Designing a minibinder for bacterial SsrA-binding protein

The target is bacterial SsrA-binding protein, or possibly one domain of it.

Target sequence: MSSIIQNKKAFFEYEVLDRFEAGIALVGTEVKSLRAGKVKIIEAFCRVTNDGQLELHQLDISPYEFGNQNNHDRSRVRKLLMKHSEIRKLGQMIKEKGLTLIPISMYFKRGKVKVEIALAKGKKLHDKRASLKEKDTQREIDRAIKGGG

Starting binder sequence: ESEEEEVEKLKNELQQILFEILEESEDEEEPKITKKEEKRILKEAKKAIKEFGSTFLGDKIIYEDGIPSDWNVYVKTKKGNKYKVPVQFAWAPQ

Here is the predicted structure of the unmutated complex.
């Protein structure tokens, strides 16, 4: 019901194929920082472990200003919560289709923090950069060979 | 596999049990746990602990401002070591 953050940059980098809502296991200082909007999501990604756990990596929740001694690690790995059967299906789709799982928004819903995650695939931008880098390297080699003789 | 890694797997299982039972609740308006839910959660927890090869020693729900914040589960492993396994409700106090 109440938005915390949206990962707008993800839509430039990925084609979103499907979306899911997950819960998230948080400590009290993290929840307080989220209410203040002190979070960065653009570097975050999700993975499904071999044990069938759904993890959220590189979510940056700033330390809570008044929680000095009992504050949290700002980028600790966090557990996302979904029905086990849904996590299993996500894991299979990621493996079979080579998809990426990324968080695209966070919000409060009836006092609980929820995370919207997306199955997505990368756009061609990264392939384009890799191709250009390879061509530049070959041109440098070609110039050295011609110049030497 | 280290004993700490096994206890972490138990924690993940207990965390999932809590989530699934609370998500079945029809009363989504209050961050509150009913006696029926407490009994079900404890029943499933004892099954998981037994399957893990450990012994259930007890549990306690921690409240902050009248809202459940943590569910602490105490176990004794096969080696006899005792662990506190904190499981989080992830409800926000106001």
């Amino acid at each position: 019901m109440s938005s915390i953050i949206q990962n707008k940059k993800a839509f430039f980098e990925y084609e979103v194929l499907d979306r899911f809502e997950a819960g998230i296991a948080l400590v009290g200082t993290e929840v307080k920082s989220l209410r203040a909007g002190k979070v960065k999501i653009i570097e975050a990604f999700c993975r499904v472990t071999n044990d069938g756990q759904l993890e959220l990596h590189q979510l940056d929740i700033s330390p809570y200003e008044f929680g000095n001694q009992n504050n949290h690690d700002r980028s600790r790995v966090r557990k996302l919560l979904m029905k086990h059967s849904e996590i299993r299906k996500l894991g299979q789709m990621i493996k079979e289709k080579g998809l990426t799982l990324i968080p695209i928004s966070m919000y409060f819903k009836r006092g609980k923090v929820k995370v919207e995650i997306a199955l997505a695939k990368g756009k061609k931008l990264h392939d384009k950069r890799a191709s250009l880098k390879e061509k530049d390297t070959q041109r440098e080699i070609d110039r050295a060979i011609k110049g030497g003789g | 596999e280290s004993e700490e890694e096994e206890v972490e797997k138990l924690k993940n299982e207990l965390q999932q049990i809590l989530f699934e039972i609370l998500e079945e609740s029809e009363d989504e308006e209050e961050p509150k746990i009913t006696k029926k839910e407490e009994k079900r959660i404890l029943k499933e927890a004892k099954k998981a602990i037994k399957e893990f090869g450990s012994t259930f020693l007890g549990d306690k729900i921690i409240y902050e401002d009248g809202i459940p914040s943590d569910w602490n589960v105490y176990v004794k492993t096969k080696k006899g070591n005792k662990y506190k396994v904190p499981v989080q409700f992830a409800w926000a106090p106001q």

All structures here are computed, and every verdict on binding comes from a predicted score for the interface, not from a measurement.

1. Problem: What does F19W, in the binder's first helix, do to the starting design? Solution: Predicted binding is stronger. W19 rests against target L81 and M82, as F19 does, and binder Q15 now reaches L81 too. The larger indole ring probably covers this hydrophobic patch more fully. The edited design becomes the baseline.

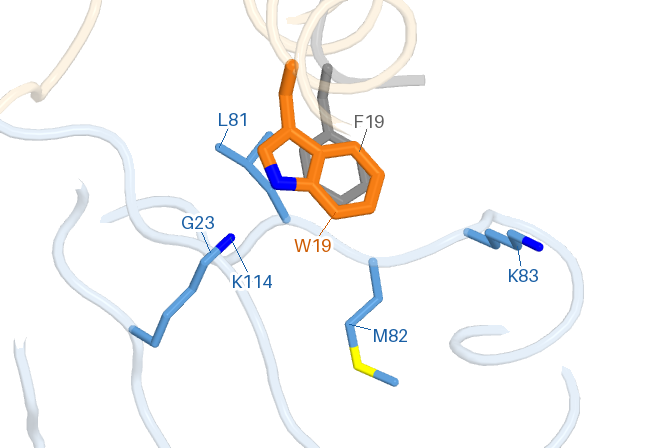
F19W near target L81, M82 and K83, with the old side chain gray, the new one orange and target residues blue. Here and below, any dashes link polar atoms that lie close in one sampled model; the discussion ignores those that don't recur across predictions.

2. Problem: How does the binder respond to the loop edit E29A? Solution: It is level with the baseline in silico. E29 only grazes target R110, and A29 has no lasting contact with the target, so this acid seems to contribute little. The baseline keeps E29.

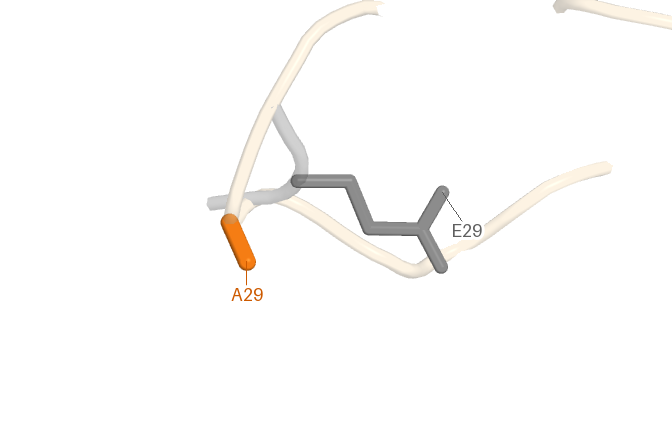
E29A, with no target residue near enough to be drawn.

3. Problem: What follows from Q88L+W91F, in the binder's third strand and the loop after it? Solution: The pair brings a large predicted gain. Q88 lies against target L26 and V27, and L88 adds A25, plausibly because leucine suits this nonpolar stretch better than an amide does. F91 keeps the contact that W91 makes with target K112. Nearby, binder A90 meets target L26, while binder A92 gains contact with K112 and a backbone hydrogen bond to target R35. Neither edit can be credited alone, and both enter the baseline.

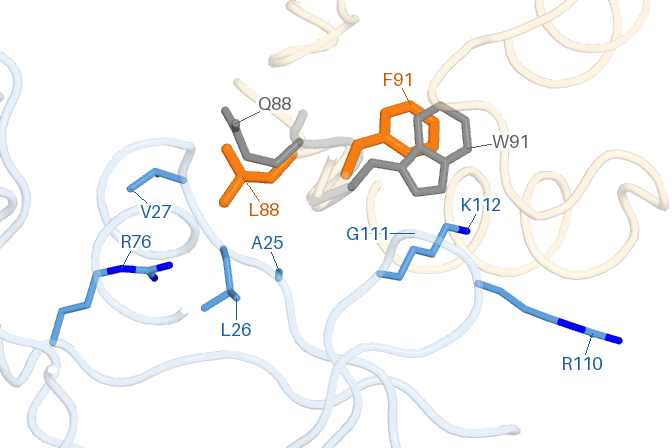
Q88L+W91F, with target A25, L26, V27 and K112 among the residues drawn.

4. Problem: How does E28D+D65N, a pair of loop edits, compare with the baseline? Solution: It underperforms in silico. D28 retains the contact and salt bridge that E28 makes with target R110, and binder position 65 has no stable target contact before or after. The contacts do not explain the loss or show which edit causes it. Both are dropped.

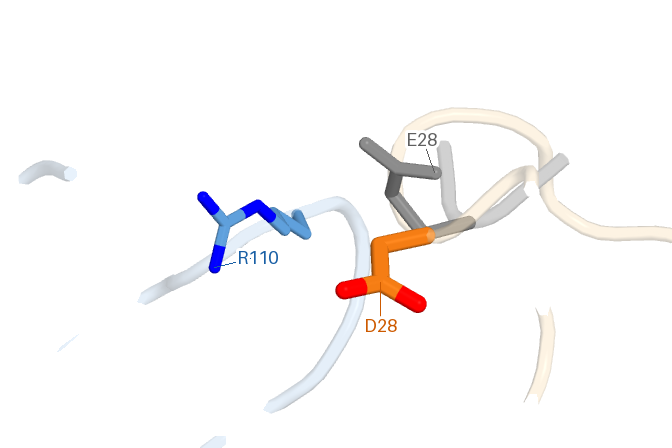
E28D beside target R110.

5. Problem: What happens with Q15I in the first helix? Solution: Predicted binding is much weaker. Q15 touches target A25 and K79, whereas I15 touches K79 and L81. Binder L88 and A90 also lose contact with target L26. A side chain that branches close to the backbone may fit poorly here and disturb the neighbouring strand and loop. Q15 stays.

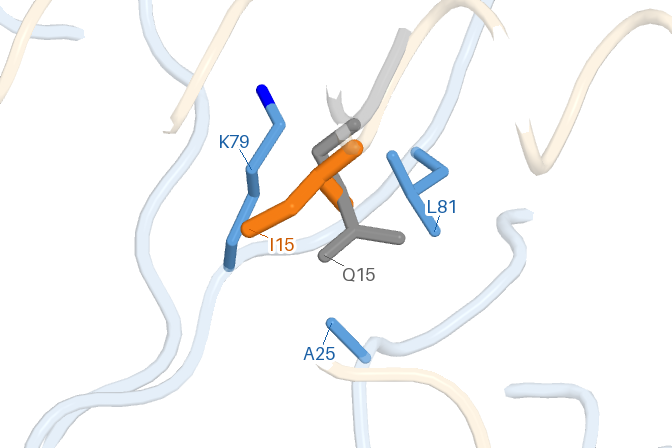
Q15I among target A25, K79 and L81.

6. Problem: Is the design stronger or weaker by the score with N12H, one helical turn earlier? Solution: It is expected to be a weaker binder. N12 sits against target Q53, and H12 reaches both Q53 and K79. The ring forms no hydrogen bond to the target, so it may crowd a polar site without compensation, though the contacts leave the cause uncertain. The baseline is unchanged.

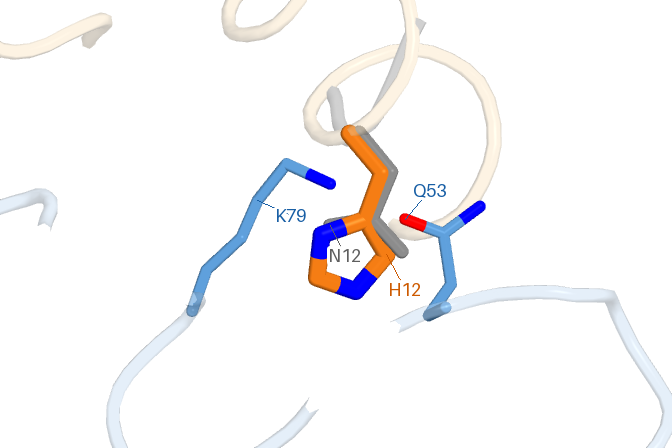
N12H next to target Q53 and K79.

7. Problem: Where does Q16M, also in the first helix, leave the design? Solution: It is inferior by the score. Q16 hydrogen-bonds to the backbone of target M82 and leans on target H84. M16 keeps H84 and adds target L81, but has no amide to make that hydrogen bond. The extra nonpolar contact apparently cannot replace it, and Q16 is retained.

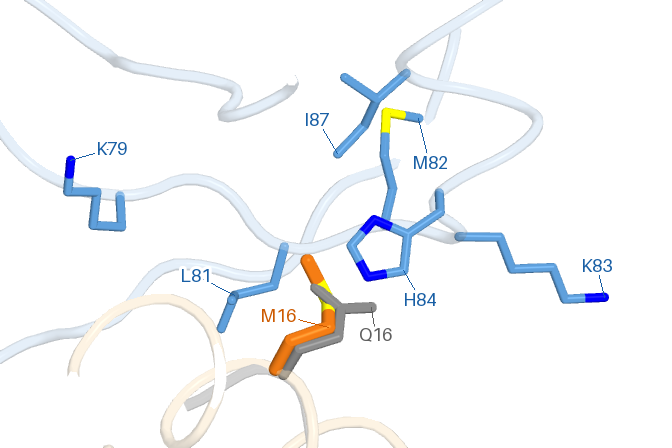
Q16M with target L81, M82 and H84 among its neighbours.

8. Problem: What is the effect of L88P+P93S, in the third strand and the loop at the binder's end? Solution: The result is a large predicted loss. L88 spans target A25, L26 and V27, while P88 merely brushes L26. S93 preserves the backbone hydrogen bond from P93 to target R35, but binder A92 loses contact with target K112. Proline is short and tends to disrupt strands, which makes L88P a plausible cause, although this trial cannot separate the edits. Neither is kept.

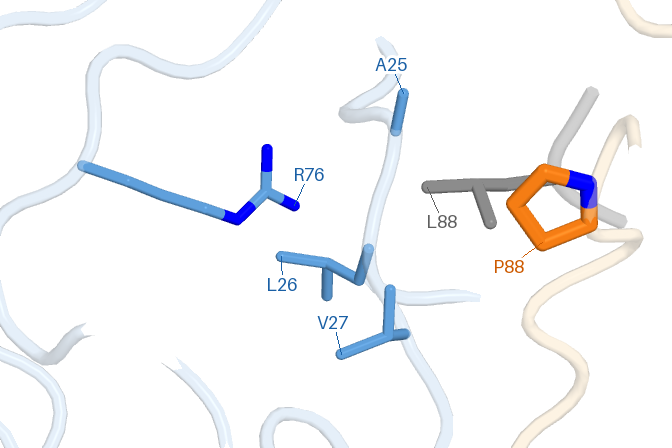
L88P facing target A25, L26, V27 and R76.

9. Problem: How does the design fare with E23R, late in the first helix? Solution: It underperforms by a wide margin in silico. E23 forms salt bridges with target K112 and K114. R23 loses them and places a positive charge near target K83, so repulsion probably replaces attraction. New salt bridges from binder E26 to target K114 and from binder D65 to target K32 do not rescue the design. E23 stays.

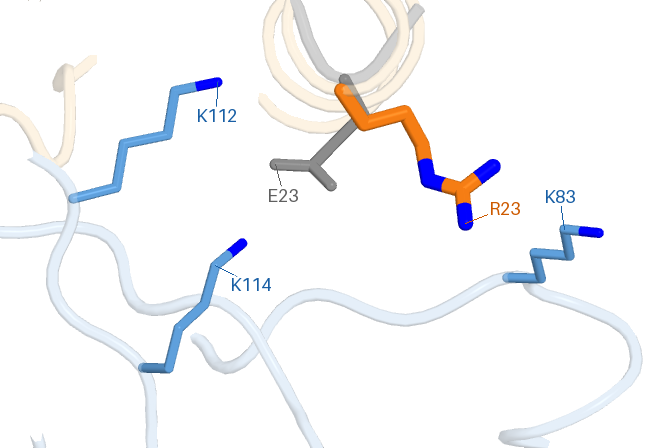
E23R among target K83, K112 and K114.

10. Problem: What comes of Q16S+Q94W, in the first helix and at the binder's last residue? Solution: The design is expected to be a much weaker binder. S16 gives up the hydrogen bond to the target M82 backbone and the contact with target H84, and only skims target K79. Q94 hardly reaches target R35, whereas W94 lies against it and makes a backbone hydrogen bond to it, as binder P93 loses its own. The loss at position 16 echoes Q16M, but the share of each edit is unknown. Both are discarded.

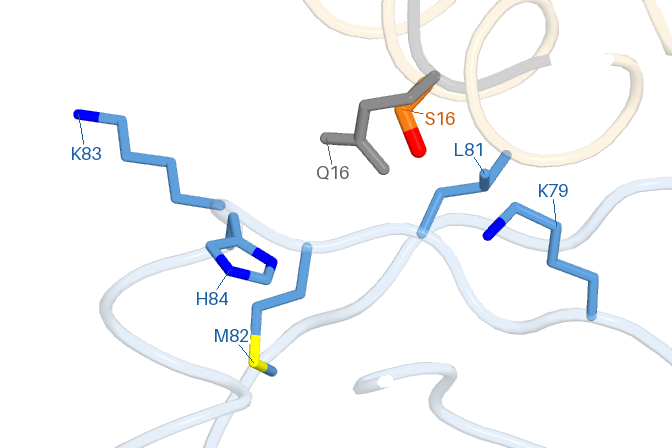
Q16S near target K79, M82 and H84.

11. Problem: How do the loop edits E28Q+P93K perform together? Solution: They are far inferior by the score. Neutral Q28 loses the salt bridge from E28 to target R110 and keeps only a faint contact. K93 retains the backbone hydrogen bond to target R35 but brings a like charge near target K32, and binder A92 loses its contacts with target R35 and K112. Both edits make the binder more positive beside basic target residues, and either could be responsible. The baseline stands.

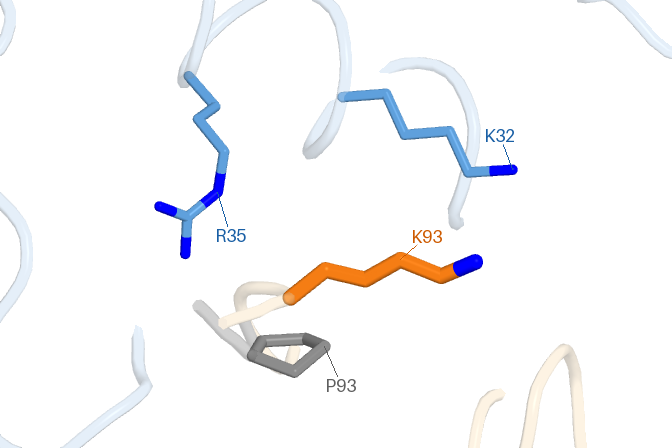
P93K beside target K32 and R35.

12. Problem: What does N12Y do in the first helix? Solution: It outperforms the baseline in silico. Where N12 contacts target Q53, Y12 lies against Q53 and K79 and hydrogen-bonds to the backbone of target L54 and L80. Binder K9 also gains contact with target D51, and binder E13 a hydrogen bond to target H84. Histidine reaches Q53 and K79 too, yet predicted binding falls, so the benefit probably comes from tyrosine's longer reach and its hydroxyl. N12Y joins the baseline.

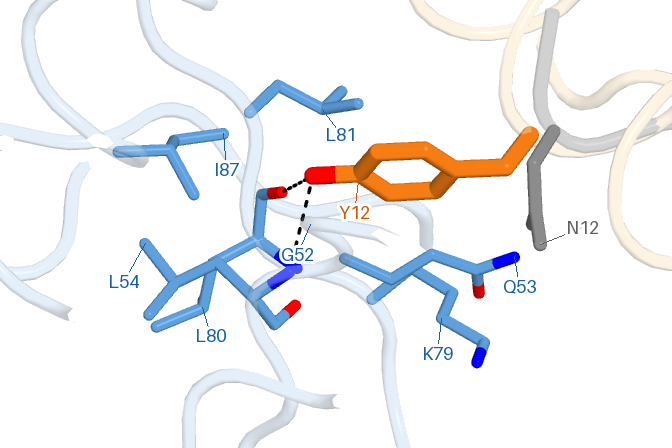
N12Y with target Q53, L54, K79 and L80 among the residues around it.

13. Problem: What happens when L88I swaps leucine for its isomer in the third strand? Solution: Predicted binding is far weaker. Of the target residues A25, L26 and V27 that L88 covers, I88 keeps only L26, and binder A90 loses its own contact with L26. The two side chains are similarly hydrophobic, so shape is the likely reason: leucine branches farther from the backbone and seems to spread better across this patch. L88 remains.

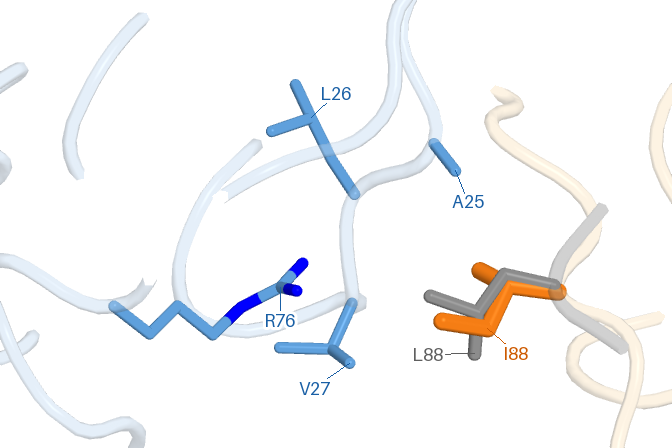
L88I opposite target A25, L26, V27 and R76.

14. Problem: What does the loop edit P93S do on its own? Solution: It gives a predicted loss. The backbone hydrogen bond from P93 to target R35 disappears, leaving S93 in glancing contact with target V31, K32 and R35. Proline may hold the end of the binder in a useful shape. Serine keeps that bond in trial 8, on an earlier baseline, so it does not always break it. P93 is kept.

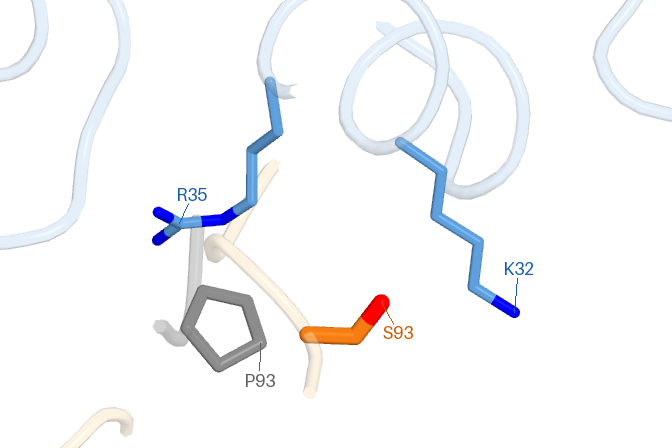
P93S near target K32 and R35.

15. Problem: How does E23D, which shortens an acid in the first helix, compare? Solution: It is expected to be a weaker binder. E23 pairs with both target K112 and K114, but D23 pairs only with K114. Aspartate has the same charge but is probably too short to span the lysines. The loss is milder than with E23R, consistent with keeping part of the attraction. The baseline keeps E23.

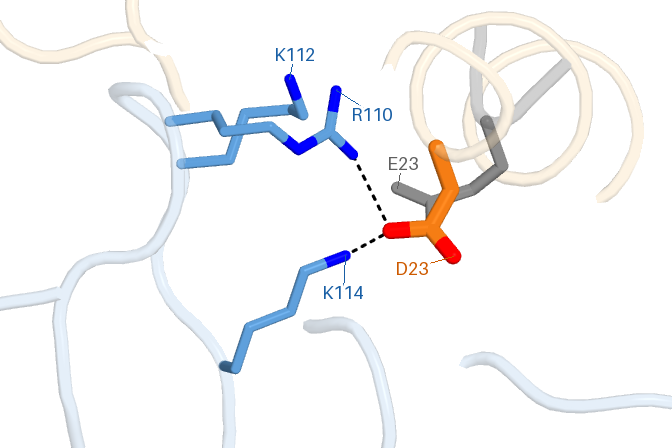
E23D near target R110, K112 and K114.

The best design overall is the baseline from trial 12, carrying N12Y+F19W+Q88L+W91F. It is far superior to the starting design by the score, and its interface is predicted with confidence.

Final binder sequence: ESEEEEVEKLKYELQQILWEILEESEDEEEPKITKKEEKRILKEAKKAIKEFGSTFLGDKIIYEDGIPSDWNVYVKTKKGNKYKVPVLFAFAPQ

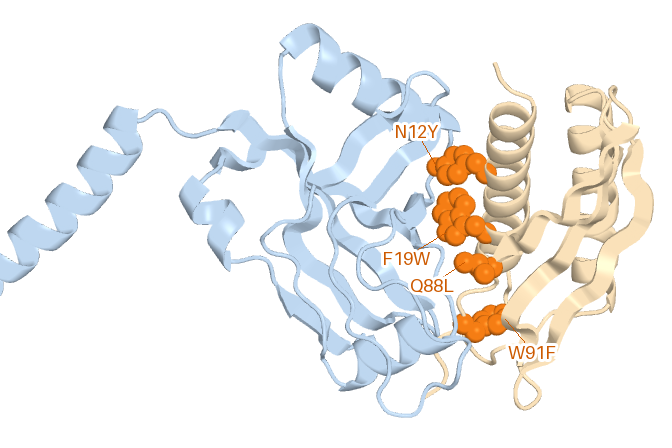
The whole final complex, with the target pale blue, the binder pale orange and the side chains that differ from the start as orange spheres.

The predictions favor a binder that holds this target with both its first helix and its closing strand and loop. Along the helix, they favor tyrosine at 12 to reach the backbone of target L54 and L80, glutamine at 15 beside target A25 and L81, and glutamine at 16 to hydrogen-bond to the target M82 backbone. Position 19 does better with tryptophan than phenylalanine over target L81 and M82, and position 23 suits glutamate, long enough to pair with target K112 and K114.

At the binder's other end, they favor leucine at 88 across target A25, L26 and V27. Phenylalanine at 91, against target K112, belongs to the best design but is never tested alone. Binder A92 and P93 add backbone hydrogen bonds to target R35, with A92 also bonding to the target G111 backbone, and proline is preferred to serine at 93.

The predictions disfavor positive charge facing the target's lysines, a shorter acid at 23, histidine at 12, isoleucine at 15 or 88, and side chains at 16 that give up the hydrogen bond. Added hydrophobicity appears to help only where the shape fits and no useful polar contact is lost.